The surface covered by the binder, on a DUF1905 domain-containing protein from Nocardioides, was a patch of β-strands and neighbouring loops with several aromatic side chains. The binder was a 118-residue nanobody (VHH). Every structure and every effect on binding described here came from computation, not from measurement.

Target sequence: MESAAAGGEPDGGGTWEFEAEPWPYETGSWVFVTLPEDVDEEVRLLSGPRRGFGSVRVEVSCGSSTWSTSVFPSADGFVLPLKAAVRRAELLEVGSPARFTLRLL

Starting nanobody sequence: QVQLVESGGGLVQAGGSLRLSCAASGSSIAHFMNGWYRQAPGKERELVAAIHPWGPSNYYADSVKGRFTISRDNAKNTVYLQMNSLKPEDTAVYYCAASVQESNYMYWGQGTQVTVSS

Here is the predicted structure of the unmutated complex.
């Protein structure tokens, strides 16, 4: 197989930095960010194999936290769930924009 | 552990409607991601619609937005796909799928044929 990374750095897709505002699902047990439109489009174009229900594996950094997870397609674009532990560690609050780095895995 | 059985497929005229049902047994689907895939002859299986237990809004493929609606009745342990304004290109075998949240393992039904004649 020609290199899965056909160019120089094997990126499996790209890396993006963006600002997004966390929002709650109904009960507040789950909190999400929606990828900005430009990042969403590039993730759709550059993502590797889709997993169940169209999901894409990613590594996310916010502040001092880095974790692996999946983003899921929705009517409004890909959404990224934020674990409670990460929200506590990084003081992420609903309605307060935060900066994320997302890398395709 | 989860068994999925689809029903409701058949032959329908273009512009018509069908409602697919996916009855689950073995475990409650209330906490599963659920969805419908379809596969037309000679094509890859594609995700048509998905519904998640945690939200957010349901997902629909661009080709079916505004025409198809996925829903779930947890009391009946059943997932539905309402298909309106059907087109010949909707002809495919439709598969119900379910997965535990964040799992890569998928449960599949046997499929139900939908044929849309012009």
């Amino acid at each position: 197989m020609e290199s899965a990374a056909a160019g120089g750095e094997p990126d499996g897709g790209g890396t993006w930095e963006f600002e997004a505002e966390p929002w709650p699902y109904e009960t507040g047990s789950w909190v999400f960010v929606t990828l900005p439109e430009d990042v969403d489009e590039e993730v759709r174009l550059l993502s590797g194999p889709r997993r169940g229900f169209g999901s894409v594996r990613v590594e996310v950094s916010c502040g001092s936290s880095t974790w692996s997870t999946s983003v899921f397609p929705s009517a409004d674009g890909f959404v990224l769930p934020l674990k409670a532990a990460v929200r506590r560690a990084e003081l992420l609050e609903v309605g307060s924009p935060a900066r994320f780095t997302l890398r395709l895995l | 552990q989860v068994q999925l059985v689809e029903s409701g497929g058949g032959l329908v005229q273009a512009g018509g409607s069908l409602r697919l049902s996916c009855a689950a047994s073995g475990s409650s689907i209330a906490h599963f991601m659920n969805g419908w895939y379809r596969q037309a002859p000679g094509k890859e299986r594609e995700l048509v619609a998905a519904i998640h237990p945690w939200g957010p809004s349901n997902y629909y493929a661009d080709s079916v937005k505004g025409r198809f609606t996925i829903s779930r009745d947890n009391a009946k342990n059943t997932v539905y796909l309402q298909m309106n304004s059907l087109k010949p290109e909707d002809t495919a075998v439709y598969y119900c799928a379910a997965s535990v949240q964040e799992s890569n393992y998928m449960y599949w039904g046997q499929g139900t044929q939908v044929t849309v004649s012009s």

Residues were numbered sequentially along each chain, not by an antibody scheme. In the starting model, all three binding loops (CDR1, CDR2 and CDR3) and part of the framework met the target. Each step altered the working design, the best nanobody up to that point, and was compared with it.

## Step 1: position 97

Changing A to V at position 97, in CDR3, left predicted affinity about the same. Valine rested against target F53 as alanine had, so its extra methyl groups found no new partner. Elsewhere, binder W54 reached target Y25 while binder P56 left target V79. Alanine was retained.

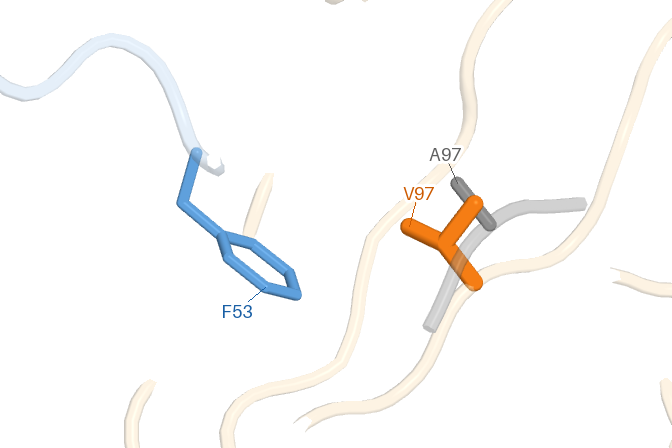
A to V at position 97 beside target F53, with the old side chain gray, the new one orange and target residues blue, as in all close-ups. Each close-up shows one of several predicted models, with close polar atoms joined by dashes; the text goes by what most predictions agree on, which may be fewer bonds.

## Step 2: position 55

With G to F at position 55, in CDR2, the design ranked about level. Glycine had only grazed target Y25 and F32, whereas the new ring lay against target F32, F72 and V79. Binder H52 and P56 gained contacts with target F53 and Y25 respectively, but P56 lost target V79. The added hydrophobic contact brought no clear net benefit, and glycine stayed.

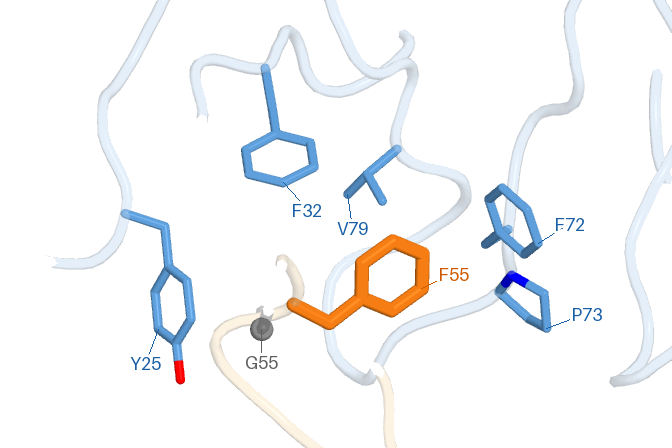
G to F at position 55, with target Y25, F32, F72, P73 and V79.

## Step 3: positions 35 and 57

G to L at position 35 (CDR1) and S to Y at position 57 (CDR2) were together predicted to weaken binding greatly. Binder G35 had lain at the edge of target F53, and binder S57 near target S74, A75 and D76. The variant could not be placed reliably on the target. Either larger side chain may have caused crowding, and neither was kept.

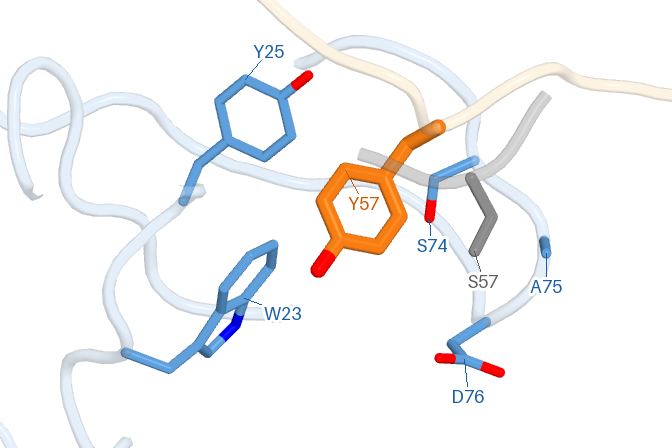
S to Y at position 57, with target W23, Y25, S74, A75 and D76.

## Step 4: position 54

W to N at position 54, in CDR2, was predicted to boost binding. Tryptophan had leaned on target W30 and F32, while asparagine only brushed these and target P24 and E26. The gains appeared nearby: the backbone of binder H31 hydrogen-bonded to target W30, binder P53 settled against that same residue, and binder H52 hydrogen-bonded to the backbone of target P73. Removing the bulky ring probably let the loops seat more closely. This variant became the working design.

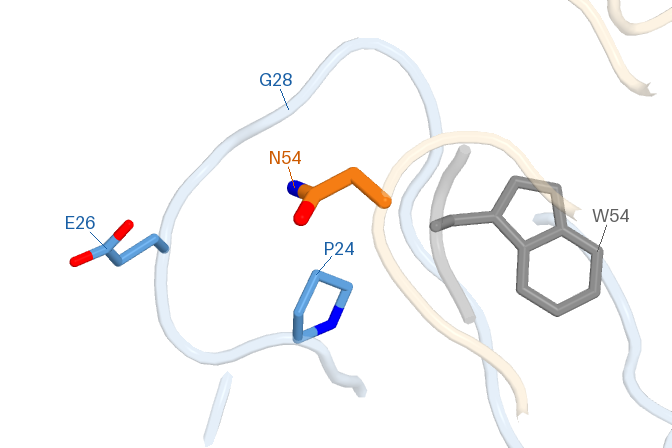
W to N at position 54, with the old binder laid onto the new pose near target P24, E26 and G28.

## Step 5: positions 55 and 57

Predicted affinity was lower after G to K at position 55 and S to D at position 57. Lysine reached target S74 and V79. Aspartate still touched target A75, but replaced serine's hydrogen bond to target D76 with a close approach of like charges. The hydrogen bonds newly made by binder H31 and H52 also disappeared. Repulsion was a plausible cause, although lysine may have contributed, and both changes were dropped.

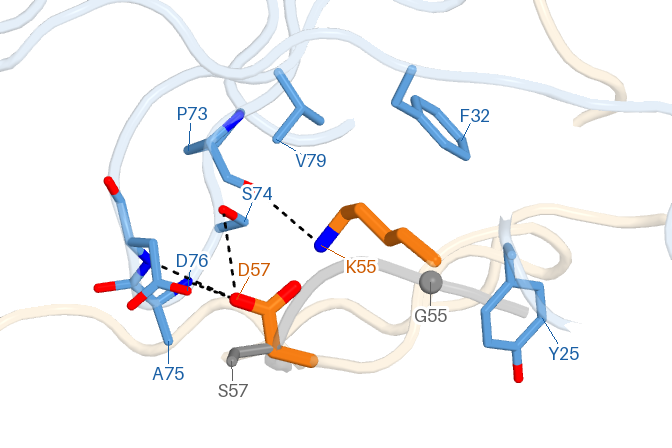
S to D at position 57 and G to K at position 55, with target Y25, F32, P73, S74, A75, D76 and V79.

## Step 6: positions 35, 53 and 59

The combination of G to N at position 35 with P to V at position 53 and Y to L at position 59, the latter two in CDR2, ranked far worse. The original residues had lain near target F53, against target W30 and against target P73, respectively. No dependable model of the complex emerged, so the loss could not be traced to particular contacts. The set was discarded.

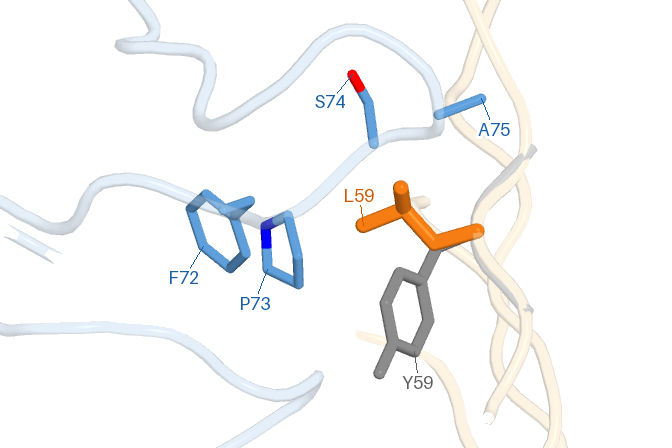
Y to L at position 59, with the variant laid onto the earlier pose near target F72, P73, S74 and A75.

## Step 7: positions 33, 97 and 98

M to W at position 33 (CDR1), A to L at position 97 and A to G at position 98 (CDR3) were predicted to diminish binding sharply. Binder M33 had nestled among target W30, F53 and F72, and both alanines had bordered target F53. The variant's placement was uncertain. Tryptophan and leucine may have overfilled this space, or glycine may have loosened CDR3. The working design stood.

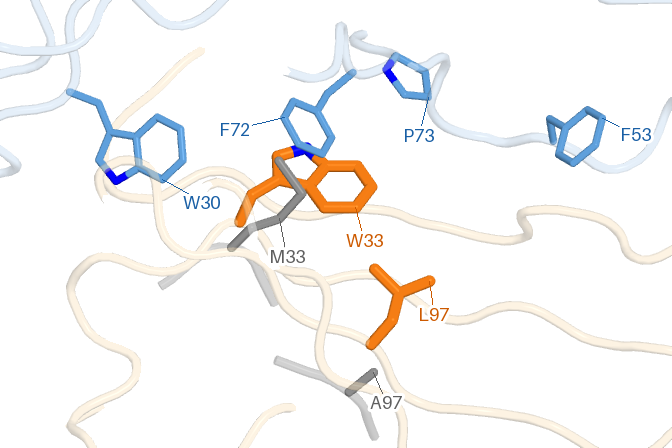
M to W at position 33 and A to L at position 97, with target W30, F53, F72 and P73.

## Step 8: positions 56, 102 and 106

After P to I at position 56 (CDR2), E to Y at position 102 and M to V at position 106 (both CDR3), predicted affinity was much lower. Proline had touched target W23, F32 and V79, glutamate target K83, and methionine target G52 and F53. These contacts spanned the interface, and without a trustworthy pose no single change could be blamed. None was adopted.

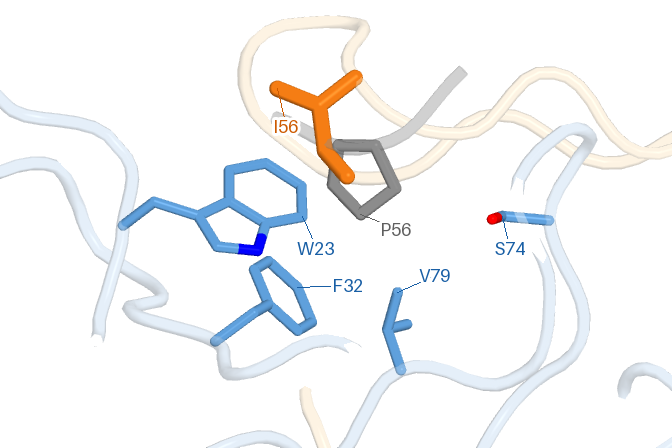
P to I at position 56, with the variant laid onto the earlier pose near target W23, F32, S74 and V79.

## Step 9: positions 35 and 97

Pairing G to A at position 35 with A to Y at position 97 gave a design that ranked much worse. Both small residues had sat beside target F53, and enlarging them left no convincing binding mode. Space there may have been limited: valine had been tolerated at position 97, but tyrosine is far larger. Both changes were set aside.

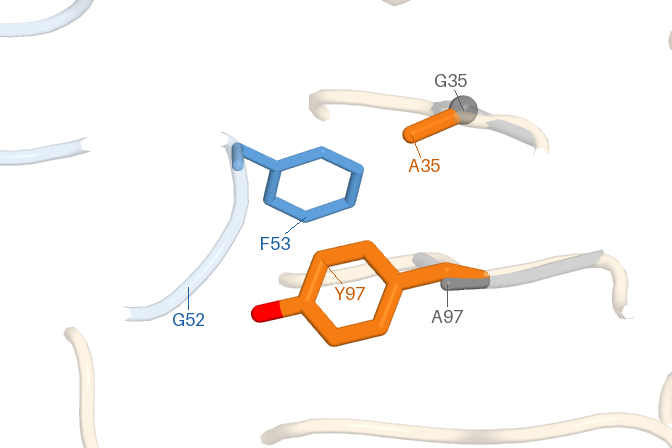
A to Y at position 97 and G to A at position 35, with the variant laid onto the earlier pose near target G52 and F53.

## Step 10: positions 52, 99 and 101

H to W at position 52 (CDR2), S to Y at position 99 and Q to L at position 101 (both CDR3) were predicted to strengthen binding greatly. Tryptophan gave up histidine's hydrogen bond to the backbone of target P73 but spread across target W30, F32, F72 and V79. Tyrosine extended serine's contact with target F53 to target W30 and F72. Leucine lost glutamine's hydrogen bond to the backbone of target L82, remained against target W30 and P81, and added target K83. Binder N54 also gained a hydrogen bond to the backbone of target S29.

Burying more of the aromatic patch probably outweighed the lost polar contacts, though the share of each change was unknown. All three entered the working design.

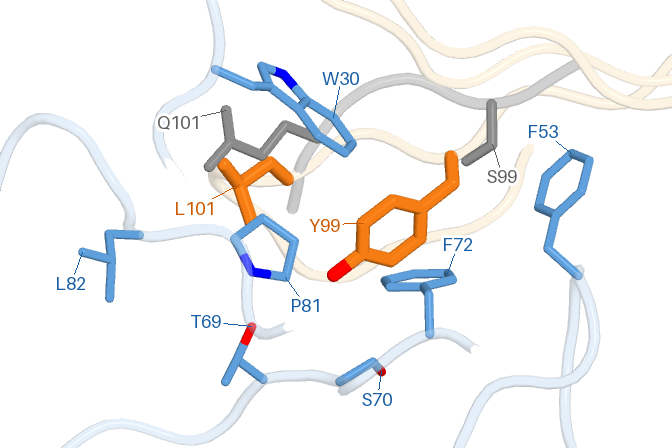
Q to L at position 101 and S to Y at position 99, with target W30, F53, T69, S70, F72, P81 and L82.

## Step 11: position 55

On its own, G to T at position 55 ranked far worse. Threonine skimmed target W23 and F32 just as glycine had, but neighbouring binder N54 lost its hydrogen bond to the backbone of target S29. Since phenylalanine had been tolerated in the starting design, size alone was an unlikely explanation. A β-branched residue may have distorted the turn in the remodelled CDR2. Glycine remained.

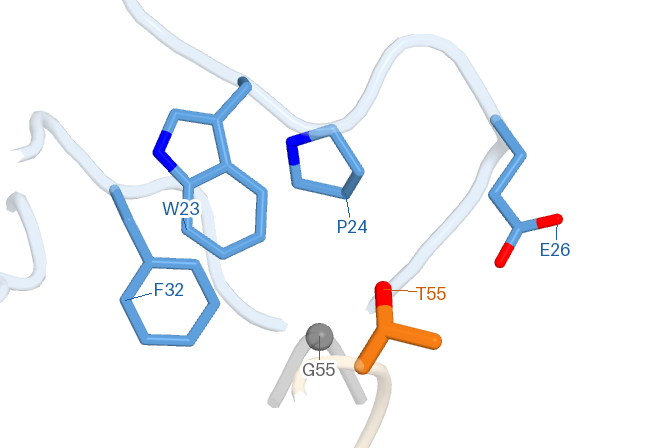
G to T at position 55, with target W23, P24, E26 and F32.

## Step 12: positions 53, 99 and 104

P to F at position 53, Y to E at position 99 and N to D at position 104 (CDR3) were predicted to weaken binding severely. The pose shifted, and the new phenylalanine left proline's partner, target W30, for target Y25, F32, F72 and V79. Glutamate hydrogen-bonded to target S55 and the backbone of target F53, while aspartate traded target T69 and S70 for salt bridges with target R51 and R57. Binder positions 31, 33 and 99 all lost target W30 as well, which the new polar contacts apparently could not offset. The variant was not kept.

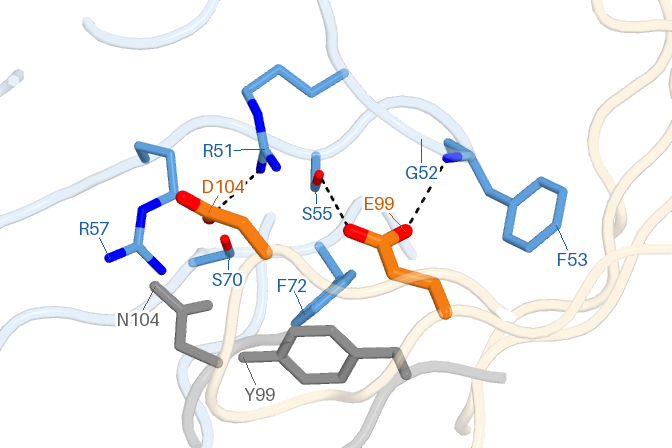
Y to E at position 99 and N to D at position 104, with target R51, G52, F53, S55, R57, S70 and F72.

## Step 13: position 102

E to A at position 102 made predicted affinity much lower. Glutamate had lain along target K83, hydrogen-bonding to it through its own backbone and also bonding to the backbone of target A84, at the start of a helix. Alanine hardly reached target K83, and binder N104 lost its hydrogen bond to target S70. The long acidic side chain thus seemed to anchor CDR3, and it was retained.

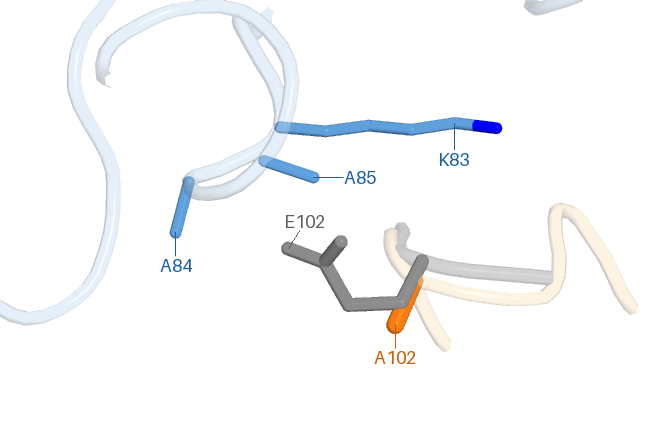
E to A at position 102, with target K83, A84 and A85.

## Step 14: positions 34 and 104

The design with N to T at position 34 (CDR1) and N to D at position 104 ranked better. Position 34 stayed marginal to target F53. Aspartate exchanged asparagine's contact with target T69 and hydrogen bond to target S70 for a salt bridge with target R57. Charge pairing was the likelier source of the gain, but threonine could have acted through the nanobody's fold. Both changes were carried forward.

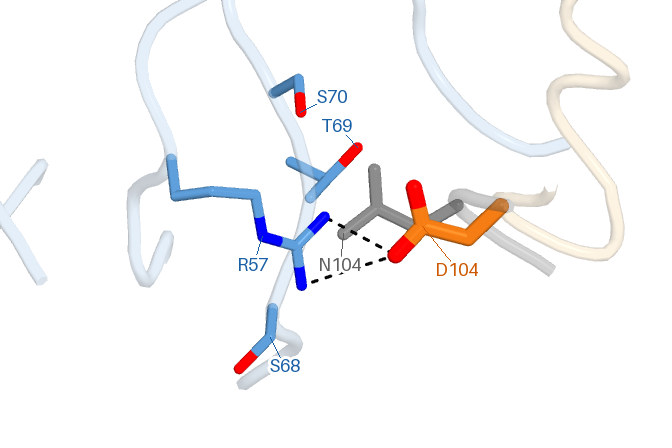
N to D at position 104, with target R57, S68, T69 and S70.

## Step 15: positions 56, 99 and 101

A large drop in predicted affinity followed P to I at position 56, Y to H at position 99 and L to V at position 101. In a shifted pose, isoleucine met target Y25 instead of target W23, F32 and S74. Histidine lost target W30, and valine kept it but lost target P81 and K83. The hydrogen bonds from CDR1 to target S29 also broke. The smaller CDR3 side chains may have covered the patch less well, and the working design was unchanged.

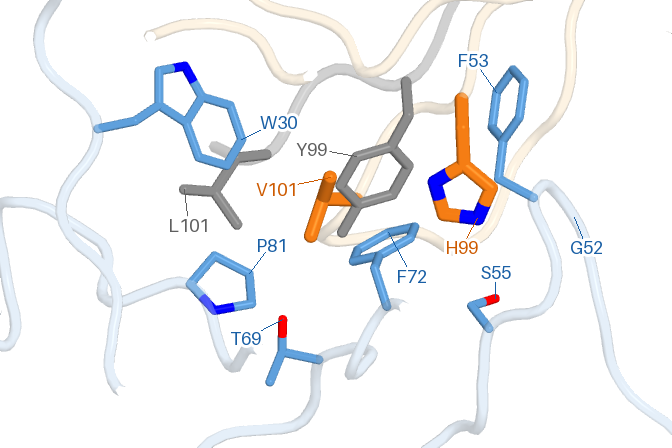
L to V at position 101 and Y to H at position 99, with target W30, G52, F53, S55, T69, F72 and P81.

## Step 16: positions 54, 97 and 104

N to P at position 54, A to G at position 97 and D to Y at position 104 were predicted to diminish binding markedly. Proline, which cannot donate hydrogen bonds, lost asparagine's links to the backbone of target S29 and W30 and touched target W23 instead. Glycine, like alanine, was only loosely near target F53. Tyrosine engaged target T69 in place of the salt bridge with target R57. The pose moved, suggesting that these polar links had helped to position the nanobody. All three changes were dropped.

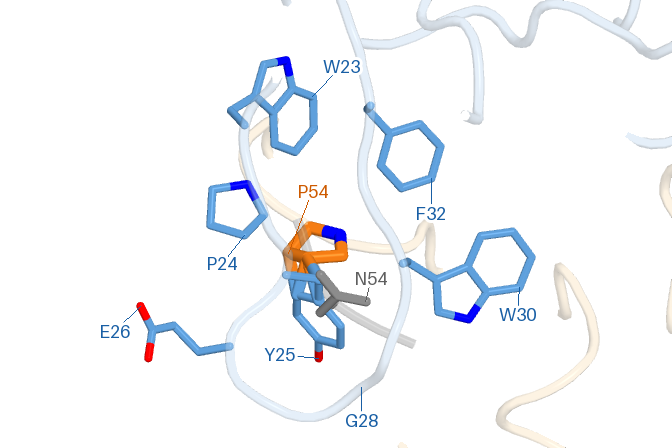
N to P at position 54, with target W23, P24, Y25, E26, G28, W30 and F32.

## Step 17: positions 33 and 99

With M to L at position 33 and Y to L at position 99, the design ranked worse. Binder L33 preserved methionine's contacts with target W30, F53 and F72. Binder L99 kept both phenylalanines but no longer reached target W30, and binder H31 lost its hydrogen bond to target S29. Leucine's shorter reach at position 99 was a plausible cause, though it was not tested alone. Neither change was kept.

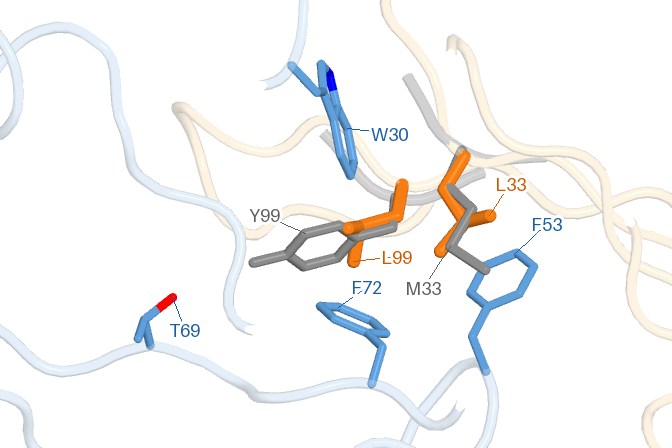
M to L at position 33 and Y to L at position 99, with target W30, F53, T69 and F72.

## Step 18: positions 30 and 56

A to N at position 30 (CDR1) and P to S at position 56 were predicted to weaken binding substantially. The backbone hydrogen bond from position 30 to target S29 was lost. Serine gave up proline's seat against target W23, F32 and S74 and scarcely met target E26. Proline's rigid, nonpolar ring probably suited that aromatic surface better, although either change could have mattered. The variant was discarded.

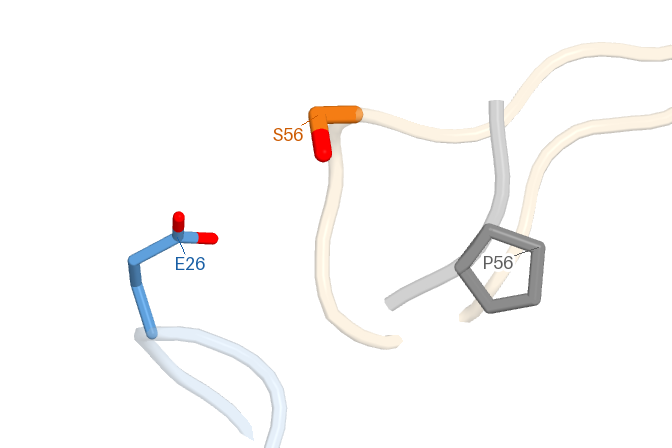
P to S at position 56, with the old binder laid onto the new pose near target E26.

## Step 19: positions 55 and 101

Predicted affinity was far lower with G to S at position 55 and L to E at position 101. Serine made no lasting contact with the target. Glutamate left leucine's site on target W30, P81 and K83, forming a salt bridge with target R57 and hydrogen bonds with target T69 and S70. The pose shifted, and CDR1 lost its hydrogen bonds to target S29 and W30. The charge may have drawn CDR3 out of place, or serine may have disturbed CDR2. Neither change was adopted.

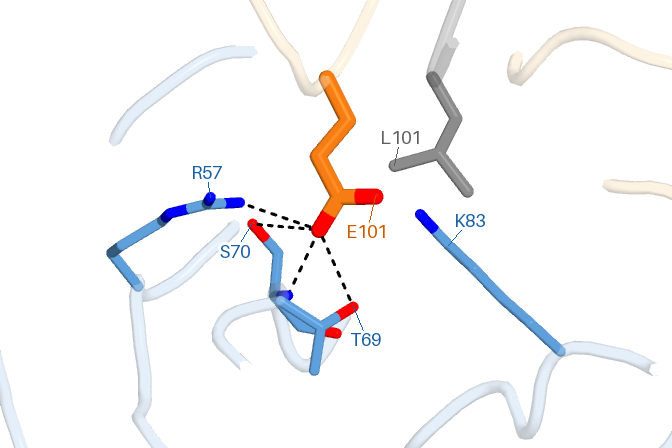
L to E at position 101, with the old binder laid onto the new pose near target R57, T69, S70 and K83.

## The final design and the target's preferences

The best design overall came from step 14. It ranked far better than the start and had a confidently predicted interface. It carried T34, W52, N54, Y99, L101 and D104 in place of the starting residues.

Final nanobody sequence: QVQLVESGGGLVQAGGSLRLSCAASGSSIAHFMTGWYRQAPGKERELVAAIWPNGPSNYYADSVKGRFTISRDNAKNTVYLQMNSLKPEDTAVYYCAAYVLESDYMYWGQGTQVTVSS

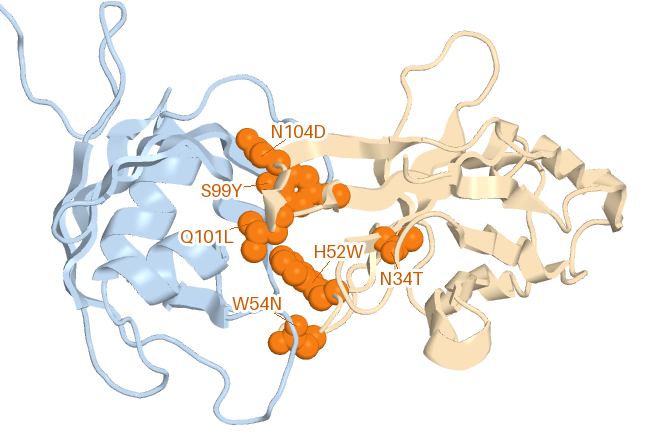
The final complex, with the target pale blue, the binder pale orange and the side chains that differ from the start as orange spheres.

The predictions favored broad hydrophobic cover of target W30, F32, F53 and F72. Large aromatics at binder positions 52 and 99 supplied it, together with the aliphatic M33 and L101 and the prolines at 53 and 56. Binder Y37, L47, A50 and M106 completed the surroundings of target F53. At the rim, the predictions favored polar partners: a small hydrogen-bonding residue at position 54 and the CDR1 residues A30 and H31 for target S29 and W30, glutamate at 102 for target K83 and A84, and probably aspartate at 104 for target R57.

They argued against tryptophan at binder position 54, and against threonine at 55 or alanine at 102 once the loops had been remodelled. Less certainly, because these changes came in groups, they disfavored enlarging G35, placing large residues at 97, replacing the CDR2 prolines, and putting acids at 99 or 101 or beside target D76. Added salt bridges did not rescue predicted binding when the nanobody lost its hold on target S29 and W30.